Scientist: The target is an XRE family transcriptional regulator from Actinomycetes.

Target sequence: MSLACSSLAAAIGRQIRLRREQRGMSAAELSRRAGLAKATLSGLESGRSNPTIDTLEAVAVALAVPLTDLLVQRDQGAVQVVRATDGDESGPHRELLRRVSGGHQVEIWRLRLPAHSGFDGVPHAPGTLEQLMVAAGRLSAGPSGEQVELGAGDLLAFAGDVAHSYRTTSEAADVTVVLASPLIG

Starting minibinder sequence: SLTEREKRYLRRKAAIAEVAAILKEEIRRLEENGGSPEALKIVKENLETLQRMAADYEKKYKAQ

In silico complex, binder last:
Amino acid sequence: MSLACSSLAAAIGRQIRLRREQRGMSAAELSRRAGLAKATLSGLESGRSNPTIDTLEAVAVALAVPLTDLLVQRDQGAVQVVRATDGDESGPHRELLRRVSGGHQVEIWRLRLPAHSGFDGVPHAPGTLEQLMVAAGRLSAGPSGEQVELGAGDLLAFAGDVAHSYRTTSEAADVTVVLASPLIG
Amino acid sequence: SLTEREKRYLRRKAAIAEVAAILKEEIRRLEENGGSPEALKIVKENLETLQRMAADYEKKYKAQ
């Protein structure tokens, strides 16, 4: 588990593979849509070649993502933790906690649950990612059979297109929920 | 007004500049926080590779 970053070629290849798999697209299908030979795409995904900007653009168009999404070395699929920070300065204060890029509809909900309460979430649209951050209190949440105990400052992310639930016991909970759903094509 | 070829070129230059800024910021963080020499080397090499890709693209654009 090295702290080292990967090469740019490896990062690009990982982004291409990640984005096509999220769309259920085979490498063969992506190469066809991008107008690339299969061997060319294979070399890109494996990180063995540095692509031209023109080649990357063709892939980005085929994946329906901006070119920068393929060049950025952020691992969108990795587990990420954003720790709470202490107080603010005078005046308005805002902090970017997480950015979700691509063709998504994003909804932000606030849920307030009394103690000894709960509800079952209806599965959201296919491919929806659900993230929740506990602003105060404690609760268990997540897919049925995969409940996780959470306290203030914790963030949980899970696939929101399966049955899931939220439940409190002795403490009430105040929760922000973010739903990121793929735009219907 | 700009041609479609010029608009495409400028958009791609802007995208490359955005990524370069991200890599430069990562270099700064690694240097400030005593990041591993291996990680710093890799990020610096990535910036060099991006700059080479950008230079190759600019050369191609001007040759057309």

All the structures and binding effects we discuss come from a prediction model, not from laboratory measurement.

Would you expect the variant with binder Asn46 to His to bind less well than the starting design?

Colleague: No, comparable binding is expected, so the parent, our best design so far, stays. In the binder's second helix, Asn46 hydrogen bonds to the backbone of target Ser6 and Leu8. Histidine still lies against Ser7 and Leu8 but bonds to Ser7 instead. The binder shifts, its Thr49 reaching target Ser6 while its Ile42 leaves Cys5 and Ser6, which looks like an even trade.

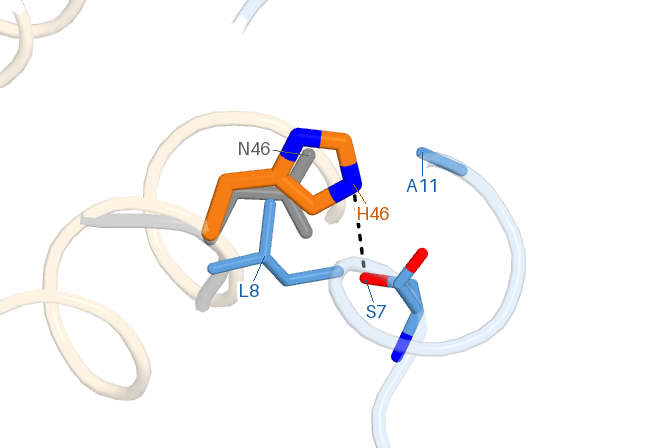
Binder Asn46 to His near target Ser7, Leu8 and Ala11, with the old side chain gray, the new one orange and target residues blue. Dashes in these pictures mark polar contacts in a single prediction; a bond that most other predictions lack is treated as absent in the text.

Scientist: How would you categorise Asn46 to Tyr: predicted to be affinity-enhancing, reducing or neutral?

Colleague: Strongly affinity-reducing in the prediction, so it is dropped. The model cannot place this variant reliably, leaving no new contacts to read. Tyrosine may be too bulky to sit where asparagine and histidine bond to the target's backbone.

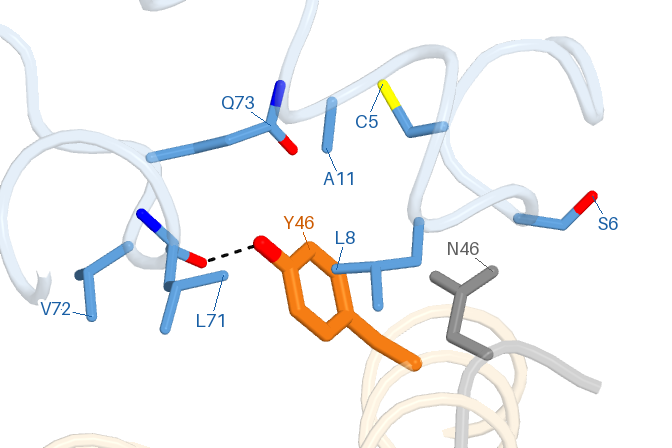
Binder Asn46 to Tyr, with surrounding target residues including Ser6, Leu8 and Leu71.

Scientist: How would Leu23 to Phe, in the first helix, change engagement with the target?

Colleague: It is predicted to strengthen it, and this becomes the parent. Leucine has no consistent contact, whereas phenylalanine reaches target Leu3 and Leu8. The larger ring probably buries greasy surface that leucine cannot cover. As the binder resettles, its Glu26 also meets target Leu3, though its Ile42 loses Cys5.

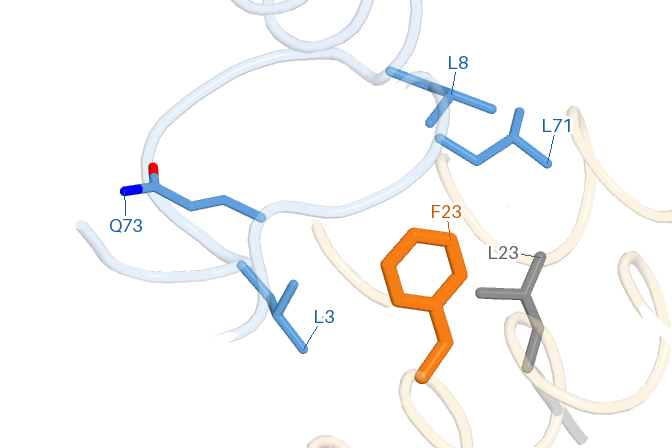
Binder Leu23 to Phe among target Leu3, Leu8, Leu71 and Gln73.

Scientist: Is the variant combining Asn46 to Phe and Thr49 to Asp predicted to be the better binder?

Colleague: No, it is predicted to be far worse, and we keep the parent. There, both binder residues rest against target Leu8, but the variant has no trustworthy placement. Phenylalanine cannot make asparagine's side-chain hydrogen bonds, and aspartate would put a charge beside a leucine. Either or both could be responsible.

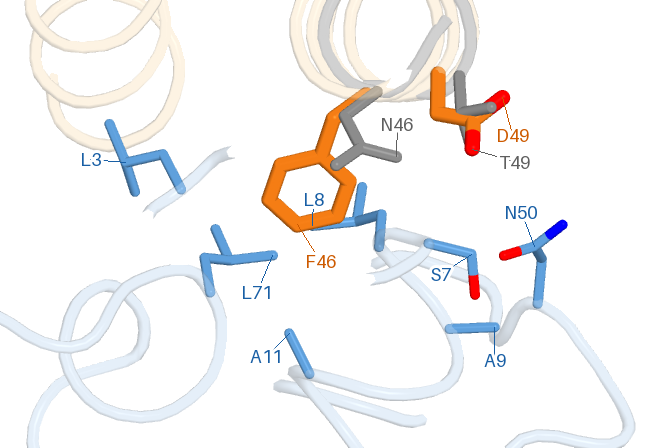
Binder Asn46 to Phe and Thr49 to Asp overlaid on the parent's pose, near target Ser7, Leu8 and Ala9.

Scientist: Is weaker binding predicted for Glu26 to Lys, in the first helix?

Colleague: No, similar binding is predicted, and the parent is unchanged. Glutamate touches target Leu3, while lysine only grazes Val72. The binder moves, with its Phe23 exchanging target Leu3 for Val72, and gains at target Ser6 and Ser7 accompany losses at Ala4. Neither residue forms a salt bridge, which may be why reversing the charge matters so little.

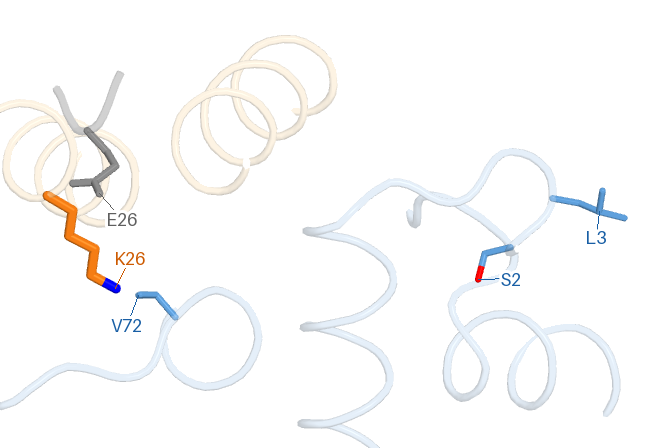
Binder Glu26 to Lys near target Ser2, Leu3 and Val72.

Scientist: Which category does Arg12 to Asn, also in the first helix, fall into?

Colleague: Affinity-enhancing, by prediction, so it joins Phe23 in the parent. Arginine lies against target Ile53 and Glu57 and forms a salt bridge with Asp54. Asparagine gives up that bridge, but hydrogen bonds to Glu57 and touches Leu67. Binder Arg8 now pairs with target Glu57, and binder Glu18 meets target Arg99. The shorter side chain may fit more closely while letting a neighbour supply the positive charge.

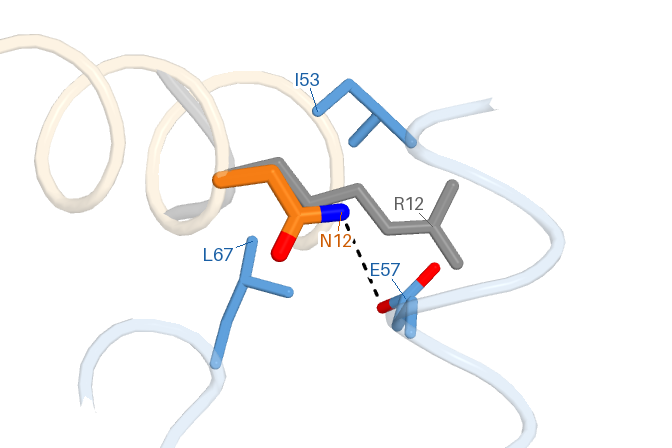
Binder Arg12 to Asn beside target Ile53, Glu57 and Leu67.

Scientist: What would Lys41 to Glu, in the second helix, do to engagement?

Colleague: The model leaves it essentially unchanged, and the substitution is not kept. Neither side chain makes lasting contact with the target, so the charge here probably matters little. Binder Glu18 loses its touch with target Arg99, at no evident cost.

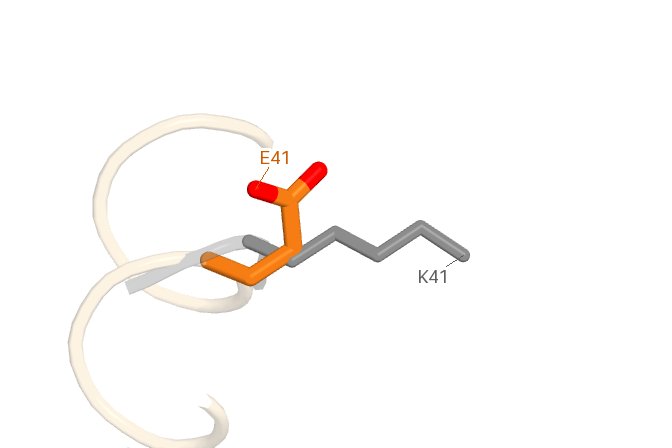
Binder Lys41 to Glu, with no target residue close enough to draw.

Scientist: Does Val19 to Glu, in the first helix, give a better predicted binder?

Colleague: No, it is predicted to be worse, so valine stays. It nestles against target Thr68, Leu71 and Val72. Glutamate keeps only Leu71, although it gains a salt bridge with Arg99. Binder Ala15 also loses target Leu67, and binder Glu25 comes close to the like-charged target Glu95. The bridge and a few new contacts nearby apparently cannot repay putting a charge into a largely hydrophobic patch.

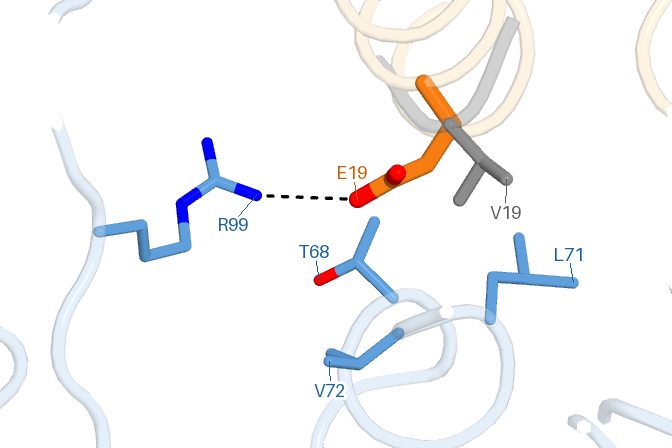
Binder Val19 to Glu near target Thr68, Leu71, Val72 and Arg99.

Scientist: Would you expect Glu26 to Arg together with Asn46 to His to bind less well than the parent?

Colleague: No, better binding is expected, and both are carried forward. Glu26 has no regular contact in this parent, whereas arginine hydrogen bonds to the backbone of target Gln73. His46 preserves asparagine's bonds to the backbone of target Ser6 and Leu8. With the binder repositioned, its Asn12 gains target Ile53 and its Glu18 loses Arg99. Arginine's long reach is a plausible explanation, since histidine alone made little difference earlier. But that was in another parent, and arginine is not tried alone, so the credit belongs to the pair.

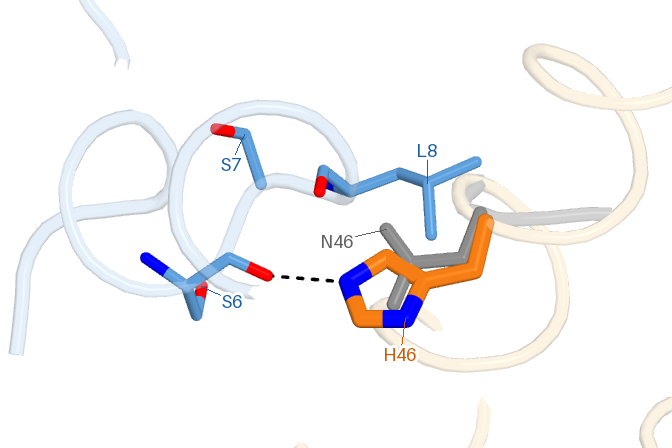
Binder Asn46 to His, one of the two substitutions, beside target Ser6, Ser7 and Leu8.

Scientist: Is Lys60 to His, late in the second helix, enhancing, reducing or neutral?

Colleague: It is computed to be affinity-neutral, so the parent stands. Lysine forms a salt bridge with target Asp54, and the shorter, mostly uncharged histidine makes no persistent contact. That bridge seems dispensable, perhaps because water competes for it at the edge of the interface.

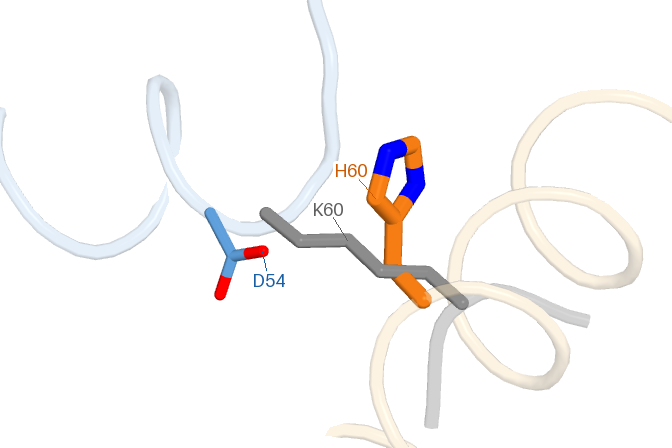
Binder Lys60 to His near target Asp54.

Scientist: How would Ala39 to Phe, early in the second helix, alter engagement?

Colleague: No real change is predicted, and it is not adopted. Neither alanine nor phenylalanine holds a contact with the target. A larger hydrophobic side chain presumably adds little unless it has a surface to settle against.

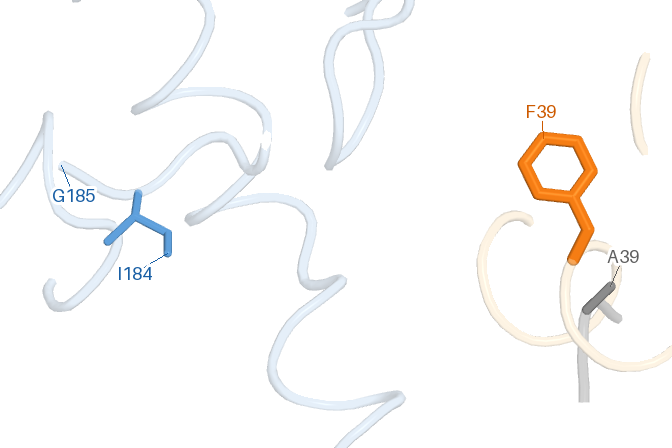
Binder Ala39 to Phe, with target Ile184 and Gly185.

Scientist: Is the variant with Glu18 to Thr and Arg26 to Ile predicted to improve on the parent?

Colleague: No, it is predicted to be much worse and is set aside. In the parent's first helix, Glu18 forms a salt bridge with target Arg74, and Arg26 bonds to the backbone of Gln73. Neither shorter replacement keeps a contact. The binder also shifts, its Phe23 leaving target Val72 and its Ile42 and His46 losing contacts with Ser6. Releasing two polar links to the same target loop may be the cause, but their shares cannot be separated.

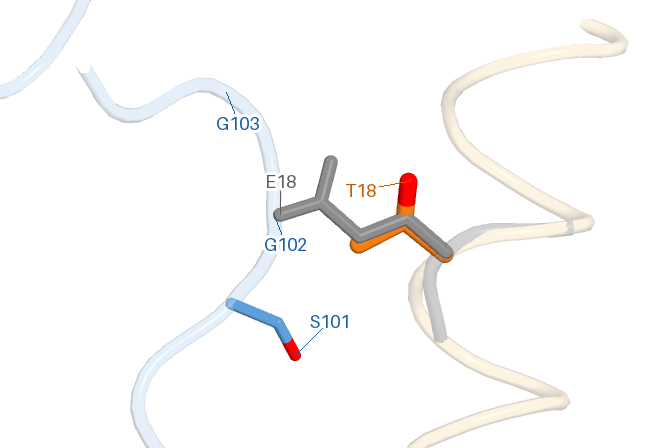
Binder Glu18 to Thr, one of the two substitutions, with target Ser101, Gly102 and Gly103.

Scientist: Would you expect poorer binding from Ala39 to Val with Tyr57 to Ala?

Colleague: Yes, weaker binding is predicted, so neither is kept. Valine, like alanine at 39, stays clear of the target. Tyr57, in the second helix, covers target Ile53 and Asp54, while alanine retains only Ile53. Binder His46 also swaps its backbone bonds to target Ser6 and Leu8 for a bond to Ser7. Losing the broad ring seems the likelier cause, as position 39 tolerates phenylalanine, but this variant does not isolate it.

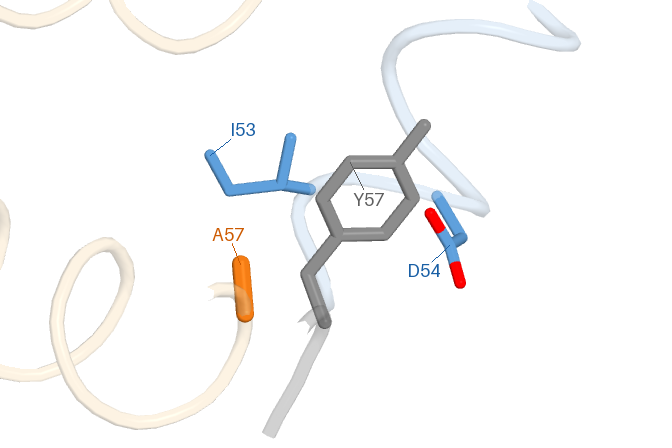
Binder Tyr57 to Ala, one of the two substitutions, beside target Ile53 and Asp54.

Scientist: And how would you categorise Ala39 to Asn?

Colleague: As affinity-neutral in the model, leaving the parent as it is. The polar amide finds no regular partner on the target, just as alanine finds none, which suggests this position lies outside the working interface.

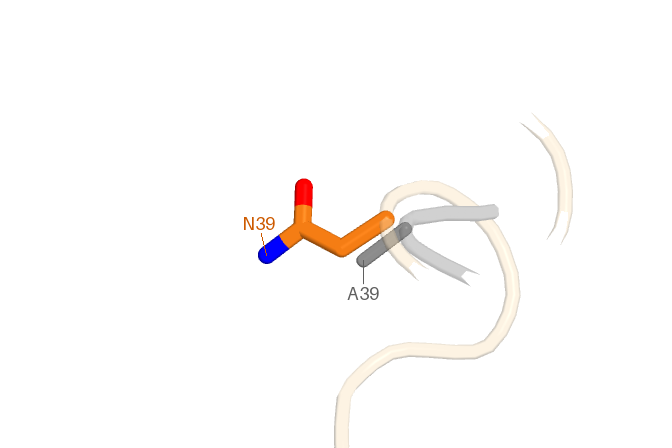
Binder Ala39 to Asn, with no target residue near enough to show.

Scientist: How would Ile42 to Asn, in the second helix, affect engagement?

Colleague: Predicted engagement stays about the same, and isoleucine remains. It leans on target Ser6, whereas asparagine touches Ala4 and Cys5 and hydrogen bonds to the Ser6 backbone. Binder Glu38 also reaches target Cys5. The contacts alone do not explain why these additions bring no gain.

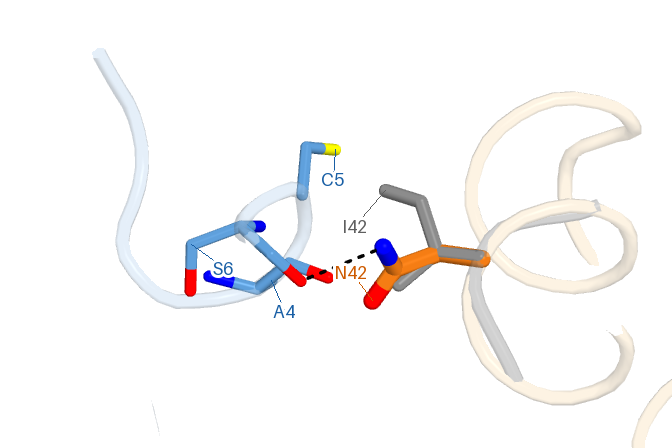
Binder Ile42 to Asn beside target Ala4, Cys5 and Ser6.

Scientist: Which design comes out best overall?

Colleague: The one carrying Arg12 to Asn, Leu23 to Phe, Glu26 to Arg and Asn46 to His. It is predicted to bind far better than the starting design, with a confidently modelled interface.

Its sequence is: SLTEREKRYLRNKAAIAEVAAIFKERIRRLEENGGSPEALKIVKEHLETLQRMAADYEKKYKAQ

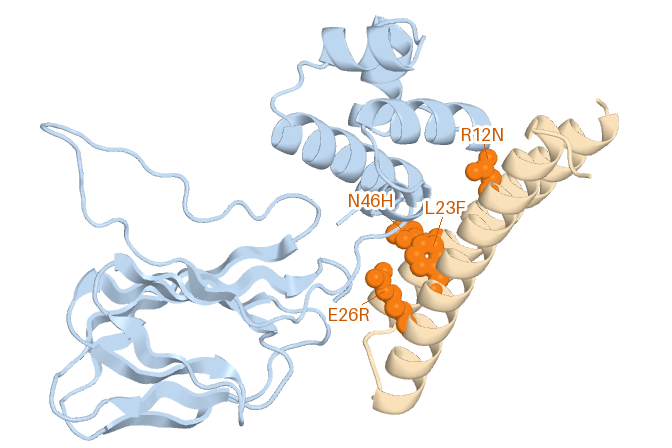
The whole final complex, with the target pale blue, the binder pale orange and side chains that differ from the start as orange spheres.

Scientist: What does this target want from a binder?

Colleague: The predictions favor a hydrophobic centre. Binder Val19 and Phe23, with Ile22, Thr49 and Leu50, cover target Leu8, Thr68, Leu71 and Val72, and the aromatic ring at 23 does better than leucine. Binder Ile16, Met53 and Tyr57 gather around target Ile53, and Ala15 meets Leu67.

Around that centre, they favor polar side chains of suitable reach. A short amide at binder position 12 bonds to target Glu57, supported by binder Arg8 and Arg11. The long binder Glu18 and Arg26 hold target Arg74 and the Gln73 backbone. Position 46 suits a compact hydrogen bonder, asparagine or histidine, against target Ser6 to Leu8.

The predictions argue against a negative charge at 19, tyrosine at 46, phenylalanine at 46 combined with aspartate at 49, and shortening 18 and 26 together. Trimming Tyr57 is probably unfavorable too. The single substitutions tried at 39, 41, 42 and 60 make little difference, so the predictions favor preserving the hydrophobic centre and its polar links over simply adding contacts at the edge.